Interviewer: The target is a DNA-binding HxlR family transcriptional regulator from Methanococcus voltae, possibly just one domain of it: MILKSLSKSNMRKILEIIKEHEQIYFGELMDISEISKGALGRAIRELYELKIIGKKEVTGTYKFPRTYYYLTPIGKKAFEIFNLGDELDNEIMNFNVQVLENNGVIANKIENLEFSINNCEKKN

The starting binder is a nanobody, numbered sequentially along its chain: EVQLVESGGGLVQAGGSLRLSCVASGITLEDHSTAWYRQPPGNERDWVATIRKGRTYYADSVKGRFTVSRDNAKNTLYLQMNSLEPEDTATYYCWDYNNDIWGQGTLVTVSS

Designer: Every structure and binding effect discussed here is a computed prediction, and none is measured.

Interviewer: Take Tyr97 to Phe in the binder's CDR3. Is predicted binding stronger or weaker?

Designer: Much weaker. The tyrosine rests against the target's Glu28, hydrogen-bonds to Asp31 and makes a backbone hydrogen bond with Arg66. The mutant has no reliable docked position. Phenylalanine lacks only the hydroxyl, so a ring with no polar group may suit this acidic patch poorly. The starting design remains the template, our best so far.

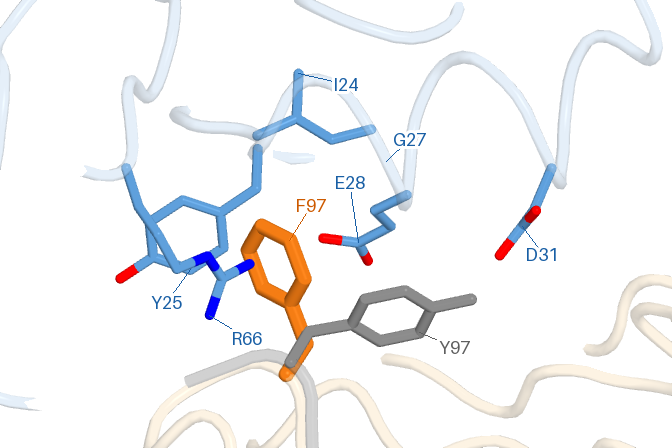
Tyr97 to Phe, overlaid on the template's pose near target Glu28, Asp31 and Arg66, with the old side chain gray, the new one orange and target residues blue. The close-ups each come from a single predicted structure, whose polar contacts are dashed; only those that persist from model to model count as bonds in the text.

Interviewer: Does predicted binding rise after Asp100 to Tyr, also in CDR3?

Designer: No, it falls. Asp100 lies against the target's Tyr62 and Arg66 and forms a salt bridge with the arginine. Tyrosine brings bulk but no charge, and the mutant's placement becomes uncertain. Losing the charge pair is a plausible cause.

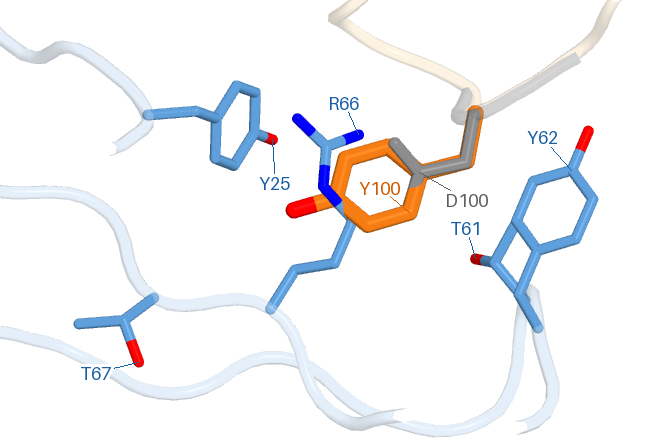
Asp100 to Tyr, overlaid on the template's pose near target Tyr62 and Arg66.

Interviewer: With Tyr57 to Thr in CDR2, plus Asn98 to Glu, Asp100 to Trp and Ile101 to Trp in CDR3, is modelled binding tightened or loosened?

Designer: Greatly loosened, by the look of it. In the template, Tyr57 hydrogen-bonds to the target's Glu20 and leans on His21 and Ile32. Asn98 grazes Arg66, Asp100 pairs with it, and Ile101 has no lasting contact. No convincing complex emerges for the mutant. Removing both a ring and a salt bridge could explain that, but the four replacements cannot be judged separately.

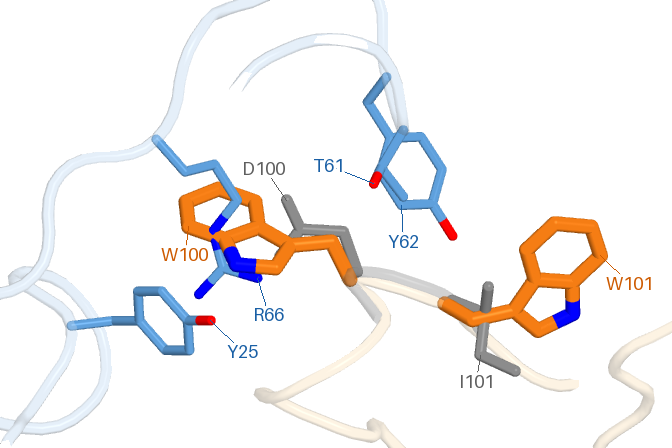
Asp100 to Trp and Ile101 to Trp, overlaid on the template's pose near target Tyr62 and Arg66.

Interviewer: Does Asp100 to Ala strengthen or weaken the predicted complex?

Designer: Weakens it severely, leaving no dependable binding arrangement. Alanine can neither pair with the target's Arg66 nor offer much surface to Tyr62. With small and large neutral residues both faring badly, the missing negative charge looks like the common problem.

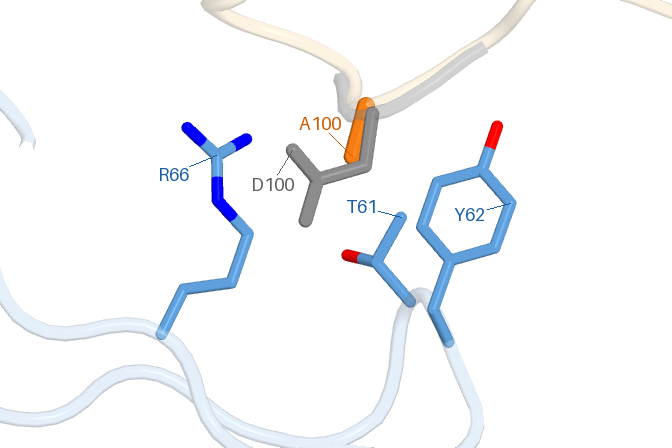
Asp100 to Ala, overlaid on the template's pose near target Tyr62 and Arg66.

Interviewer: Tell me plainly whether Ile101 to Val helps or harms predicted binding.

Designer: Neither, really. Neither side chain holds a steady contact with the target, so trimming one carbon probably costs the interface nothing. The template keeps Ile101.

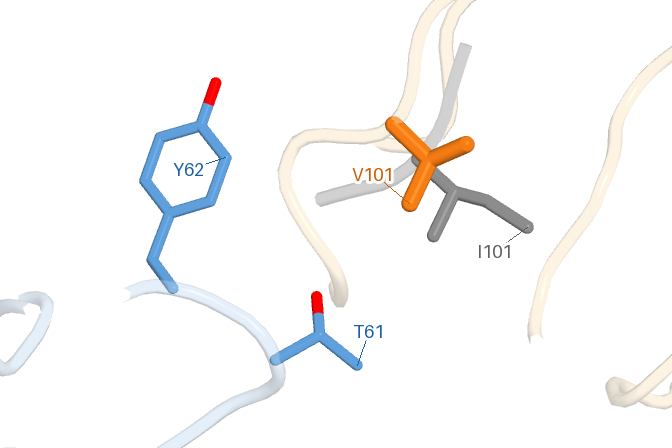
Ile101 to Val, with target Thr61 and Tyr62.

Interviewer: Compare the template with Ser33 to Ala, in CDR1. Which is expected to bind more tightly?

Designer: The template, by a wide margin. Ser33 hydrogen-bonds to Glu28 on a target helix. Alanine removes the hydroxyl, and the mutant finds no settled position. That small hydrogen-bond donor appears to be an important anchor.

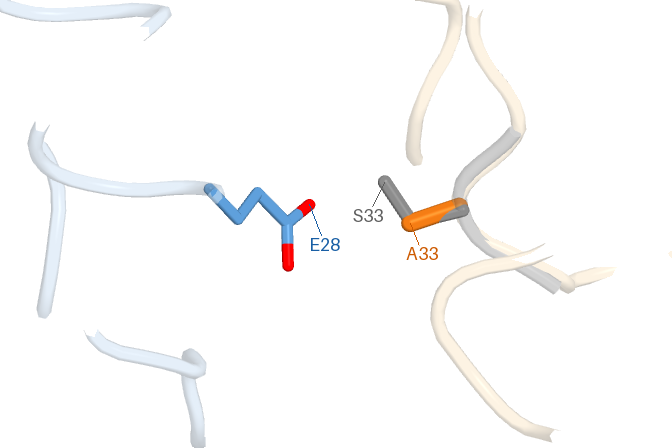
Ser33 to Ala, overlaid on the template's pose beside target Glu28.

Interviewer: One mutant combines His32 to Gln in CDR1, Arg52 to Lys and Gly54 to Asp in CDR2, and Asn98 to Asp in CDR3. Stronger or weaker in the prediction?

Designer: Stronger, and it becomes the template. Arg52 lies against the target's His21 and hydrogen-bonds to its backbone. Lys52 also touches and hydrogen-bonds to His21, while adding a hydrogen bond to the Gln23 backbone and a salt bridge with Glu28. Where Asn98 only brushes Arg66, Asp98 hydrogen-bonds to the target's Tyr25.

Binder positions 32 and 54 have no steady contact before or after. Elsewhere, Tyr57 gains a hydrogen bond to the target's His21, and Tyr97 settles against its Gly27. The added polar contacts may explain the gain, though no single replacement can take the credit.

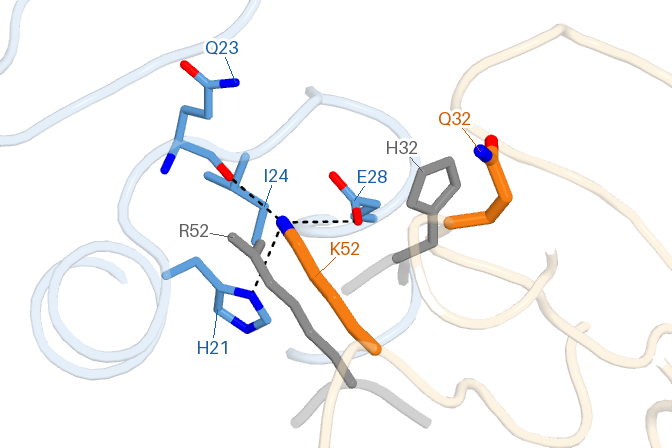
Arg52 to Lys and His32 to Gln, with target His21, Gln23 and Glu28.

Interviewer: On that template, does computed binding rise after Asp100 to Glu?

Designer: Yes, it rises, and Glu100 is carried forward. The contacts don't explain why. Asp100 here touches the target's Lys63 and forms a salt bridge with Arg66, whereas Glu100 only skims Arg66, and the binder's Lys52 loses its hydrogen bond to His21. Glutamate does preserve the negative charge that tyrosine and alanine lack.

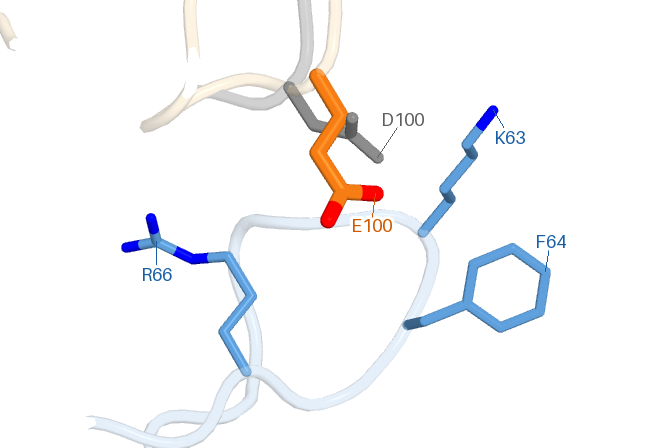
Asp100 to Glu, with target Lys63, Phe64 and Arg66.

Interviewer: With Tyr97 to Thr, is predicted binding tightened or loosened?

Designer: Sharply loosened, it seems. Tyr97 covers the target's Gly27, Glu28 and Asp31 and hydrogen-bonds to the last, while the mutant cannot be placed with confidence. Threonine has a hydroxyl too, but is probably too short to span that surface.

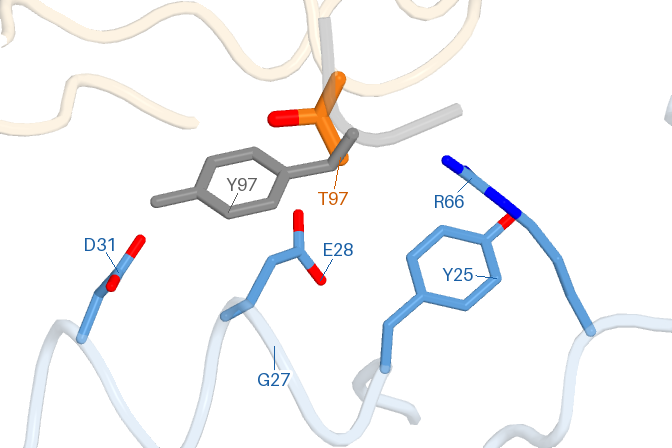
Tyr97 to Thr, with target Gly27, Glu28 and Asp31.

Interviewer: Does Tyr58 to Ile, in CDR2, strengthen or weaken the modelled complex?

Designer: Strengthens it, so Ile58 joins the template. Both residues make only glancing contact with the target's Glu34, which leaves the gain unexplained. An indirect effect on the shape of CDR2 is possible.

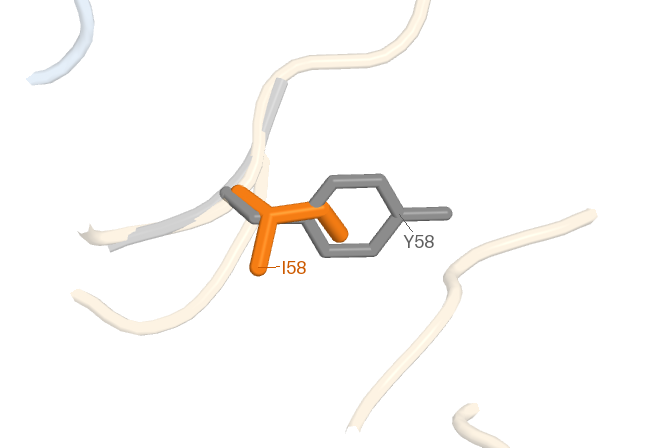
Tyr58 to Ile, with no target residue close enough to be drawn.

Interviewer: Does Lys52 to Tyr help or harm expected binding?

Designer: Harms it. Tyrosine still rests on the target's His21, but gives up the Glu28 salt bridge and the hydrogen bond to the Gln23 backbone. The binder's Tyr57 gains packing on Glu20 yet loses its bond to His21, and Tyr97 leaves Gly27. Near the acidic Glu28, a flexible, positive side chain seems more useful than a ring.

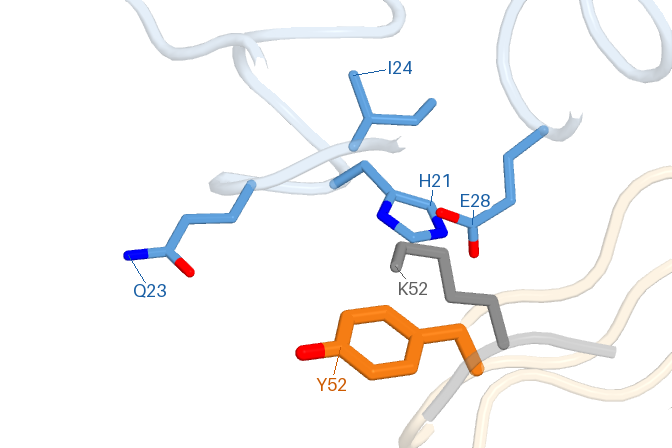
Lys52 to Tyr, with target His21, Gln23 and Glu28.

Interviewer: Which is predicted to bind more tightly, the Tyr57 to Trp mutant or the template?

Designer: The template. Tryptophan keeps the packing against the target's His21 and Ile32 but loses tyrosine's hydrogen bonds to Glu20 and His21. That suggests the position needs a well-placed polar group as well as a ring.

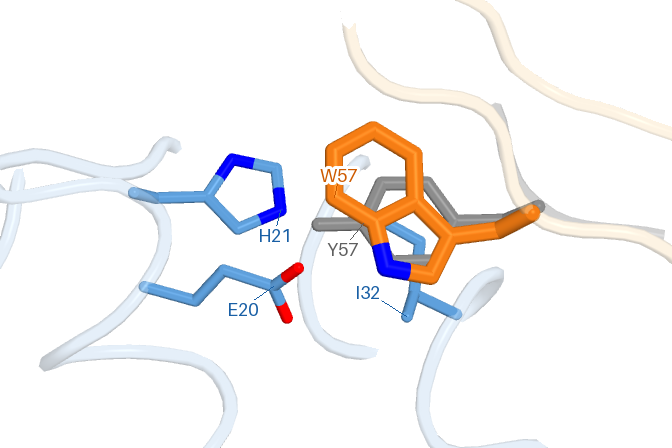
Tyr57 to Trp, with target Glu20, His21 and Ile32.

Interviewer: And Tyr97 to Trp: is modelled binding stronger or weaker?

Designer: Neither; about equal, so Tyr97 stays. Tryptophan still covers the target's Gly27 and Glu28, but loses the contacts with Tyr25, Asp31 and the Arg66 backbone bond. The binder's Tyr37 gains packing on Asp31 and its Glu100 on Tyr62, while its Thr50 slips off Ile32.

Those gains may offset the losses, and tyrosine's hydrogen bond to Asp31 is evidently not indispensable. Taken with phenylalanine and threonine, this suggests a preference for a large ring carrying a polar group.

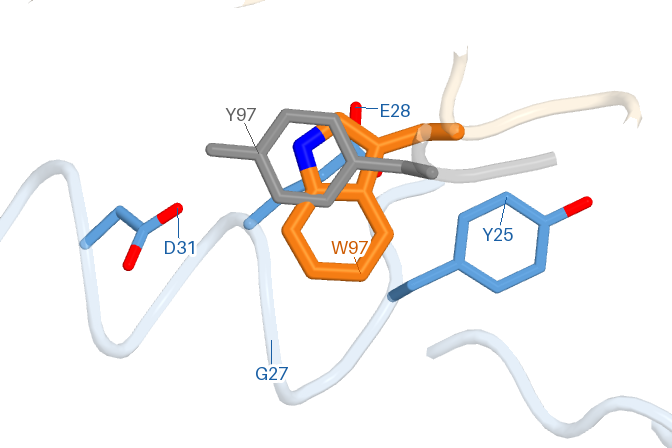
Tyr97 to Trp, with target Tyr25, Gly27, Glu28 and Asp31.

Interviewer: Does predicted binding rise after Ile58 to Pro?

Designer: No, it stays flat, and Ile58 is kept. Proline, like isoleucine, hardly reaches the target's Glu34. The binder's Arg55 picks up a salt bridge with Glu20, with no evident net benefit.

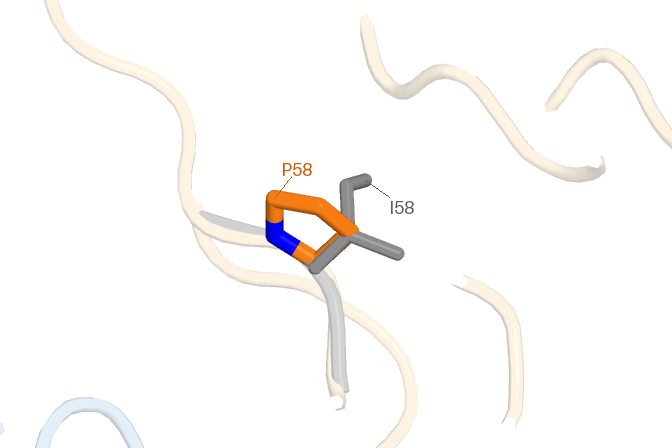
Ile58 to Pro, with no target residue near enough to be shown.

Interviewer: With Ser33 to Asp, Lys52 to Ala, Arg55 to Glu and Asp98 to Tyr together, is computed binding tightened or loosened?

Designer: Loosened a great deal, apparently, with no trustworthy pose. In the template, Ser33 and Lys52 both engage the target's Glu28, Arg55 lies along Glu20 and His21, and Asp98 makes a backbone hydrogen bond with Arg66. The mutant removes two positive charges and puts acids where they would face Glu28 and Glu20. Repulsion is a reasonable guess, though the blame cannot be divided among the four.

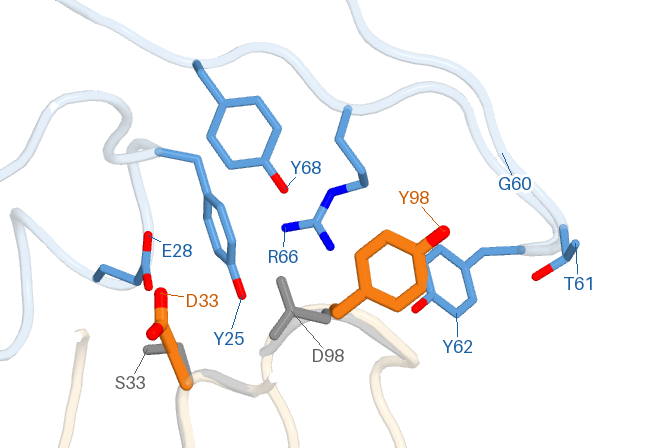
Asp98 to Tyr and Ser33 to Asp, overlaid on the template's pose near target Tyr25, Glu28 and Arg66.

Interviewer: Does Ala59 to Lys, in CDR2, strengthen or weaken the predicted complex?

Designer: Does neither. Alanine scarcely meets the target's Glu34, while lysine forms a salt bridge with it. Exposed charge pairs often gain little over contact with water, which may be the case here. Ala59 stays.

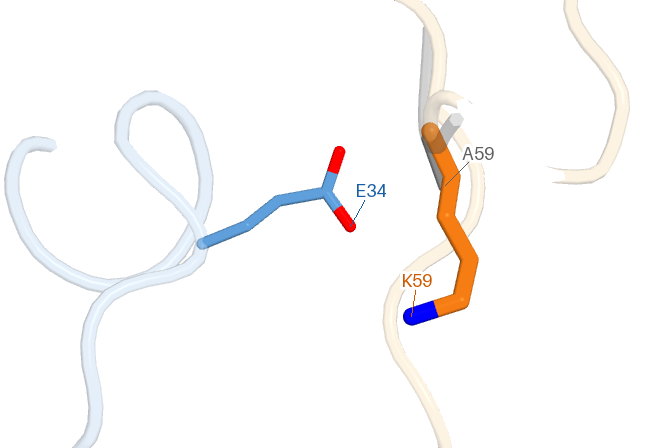
Ala59 to Lys, with target Glu34.

Interviewer: Which design comes out best overall?

Designer: The one carrying His32 to Gln, Arg52 to Lys, Gly54 to Asp, Tyr58 to Ile, Asn98 to Asp and Asp100 to Glu. It is predicted to bind far better than the start, with moderate confidence in its interface: EVQLVESGGGLVQAGGSLRLSCVASGITLEDQSTAWYRQPPGNERDWVATIKKDRTYIADSVKGRFTVSRDNAKNTLYLQMNSLEPEDTATYYCWDYDNEIWGQGTLVTVSS

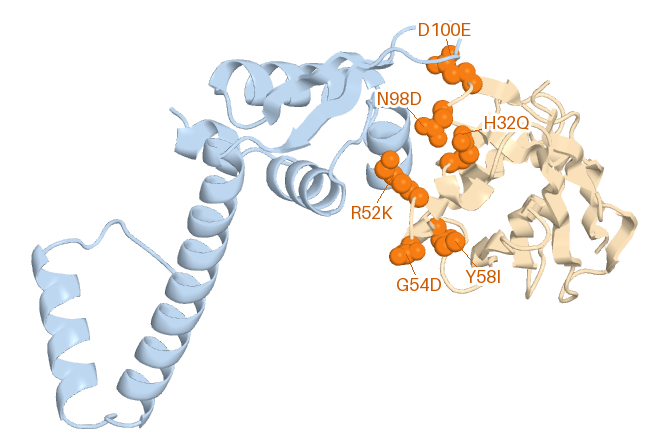
The whole final complex, with the target pale blue, the binder pale orange and the side chains that differ from the start as orange spheres.

Interviewer: What does this target want from a binder?

Designer: The predictions favor hydrogen-bond donors and positive charge facing its acidic helical surface. Around the target's Glu28 and Asp31, that means a small hydroxyl at binder position 33, lysine at 52, and a large ring with a polar group, tyrosine or tryptophan, at 97. Tyrosine at 57 suits the target's Glu20 and His21, with the binder's Arg55 alongside.

Opposite the target's Arg66, they favor an acid at position 100, preferably glutamate, which does form the salt bridge in the final model. Isoleucine at 58 is preferred to tyrosine, for unclear reasons. The binder's Tyr37, Trp47, Thr50 and Asp60 complete the contact with the target's Asp31, Ile32 and Glu34, but are untested.

The predictions argue against stripping the polar group from 33 or 97, shortening 97, neutralizing 100, or placing tyrosine at 52 or tryptophan at 57. Acids facing the target's Glu20 and Glu28 also look risky, though that evidence comes only from a combined mutant.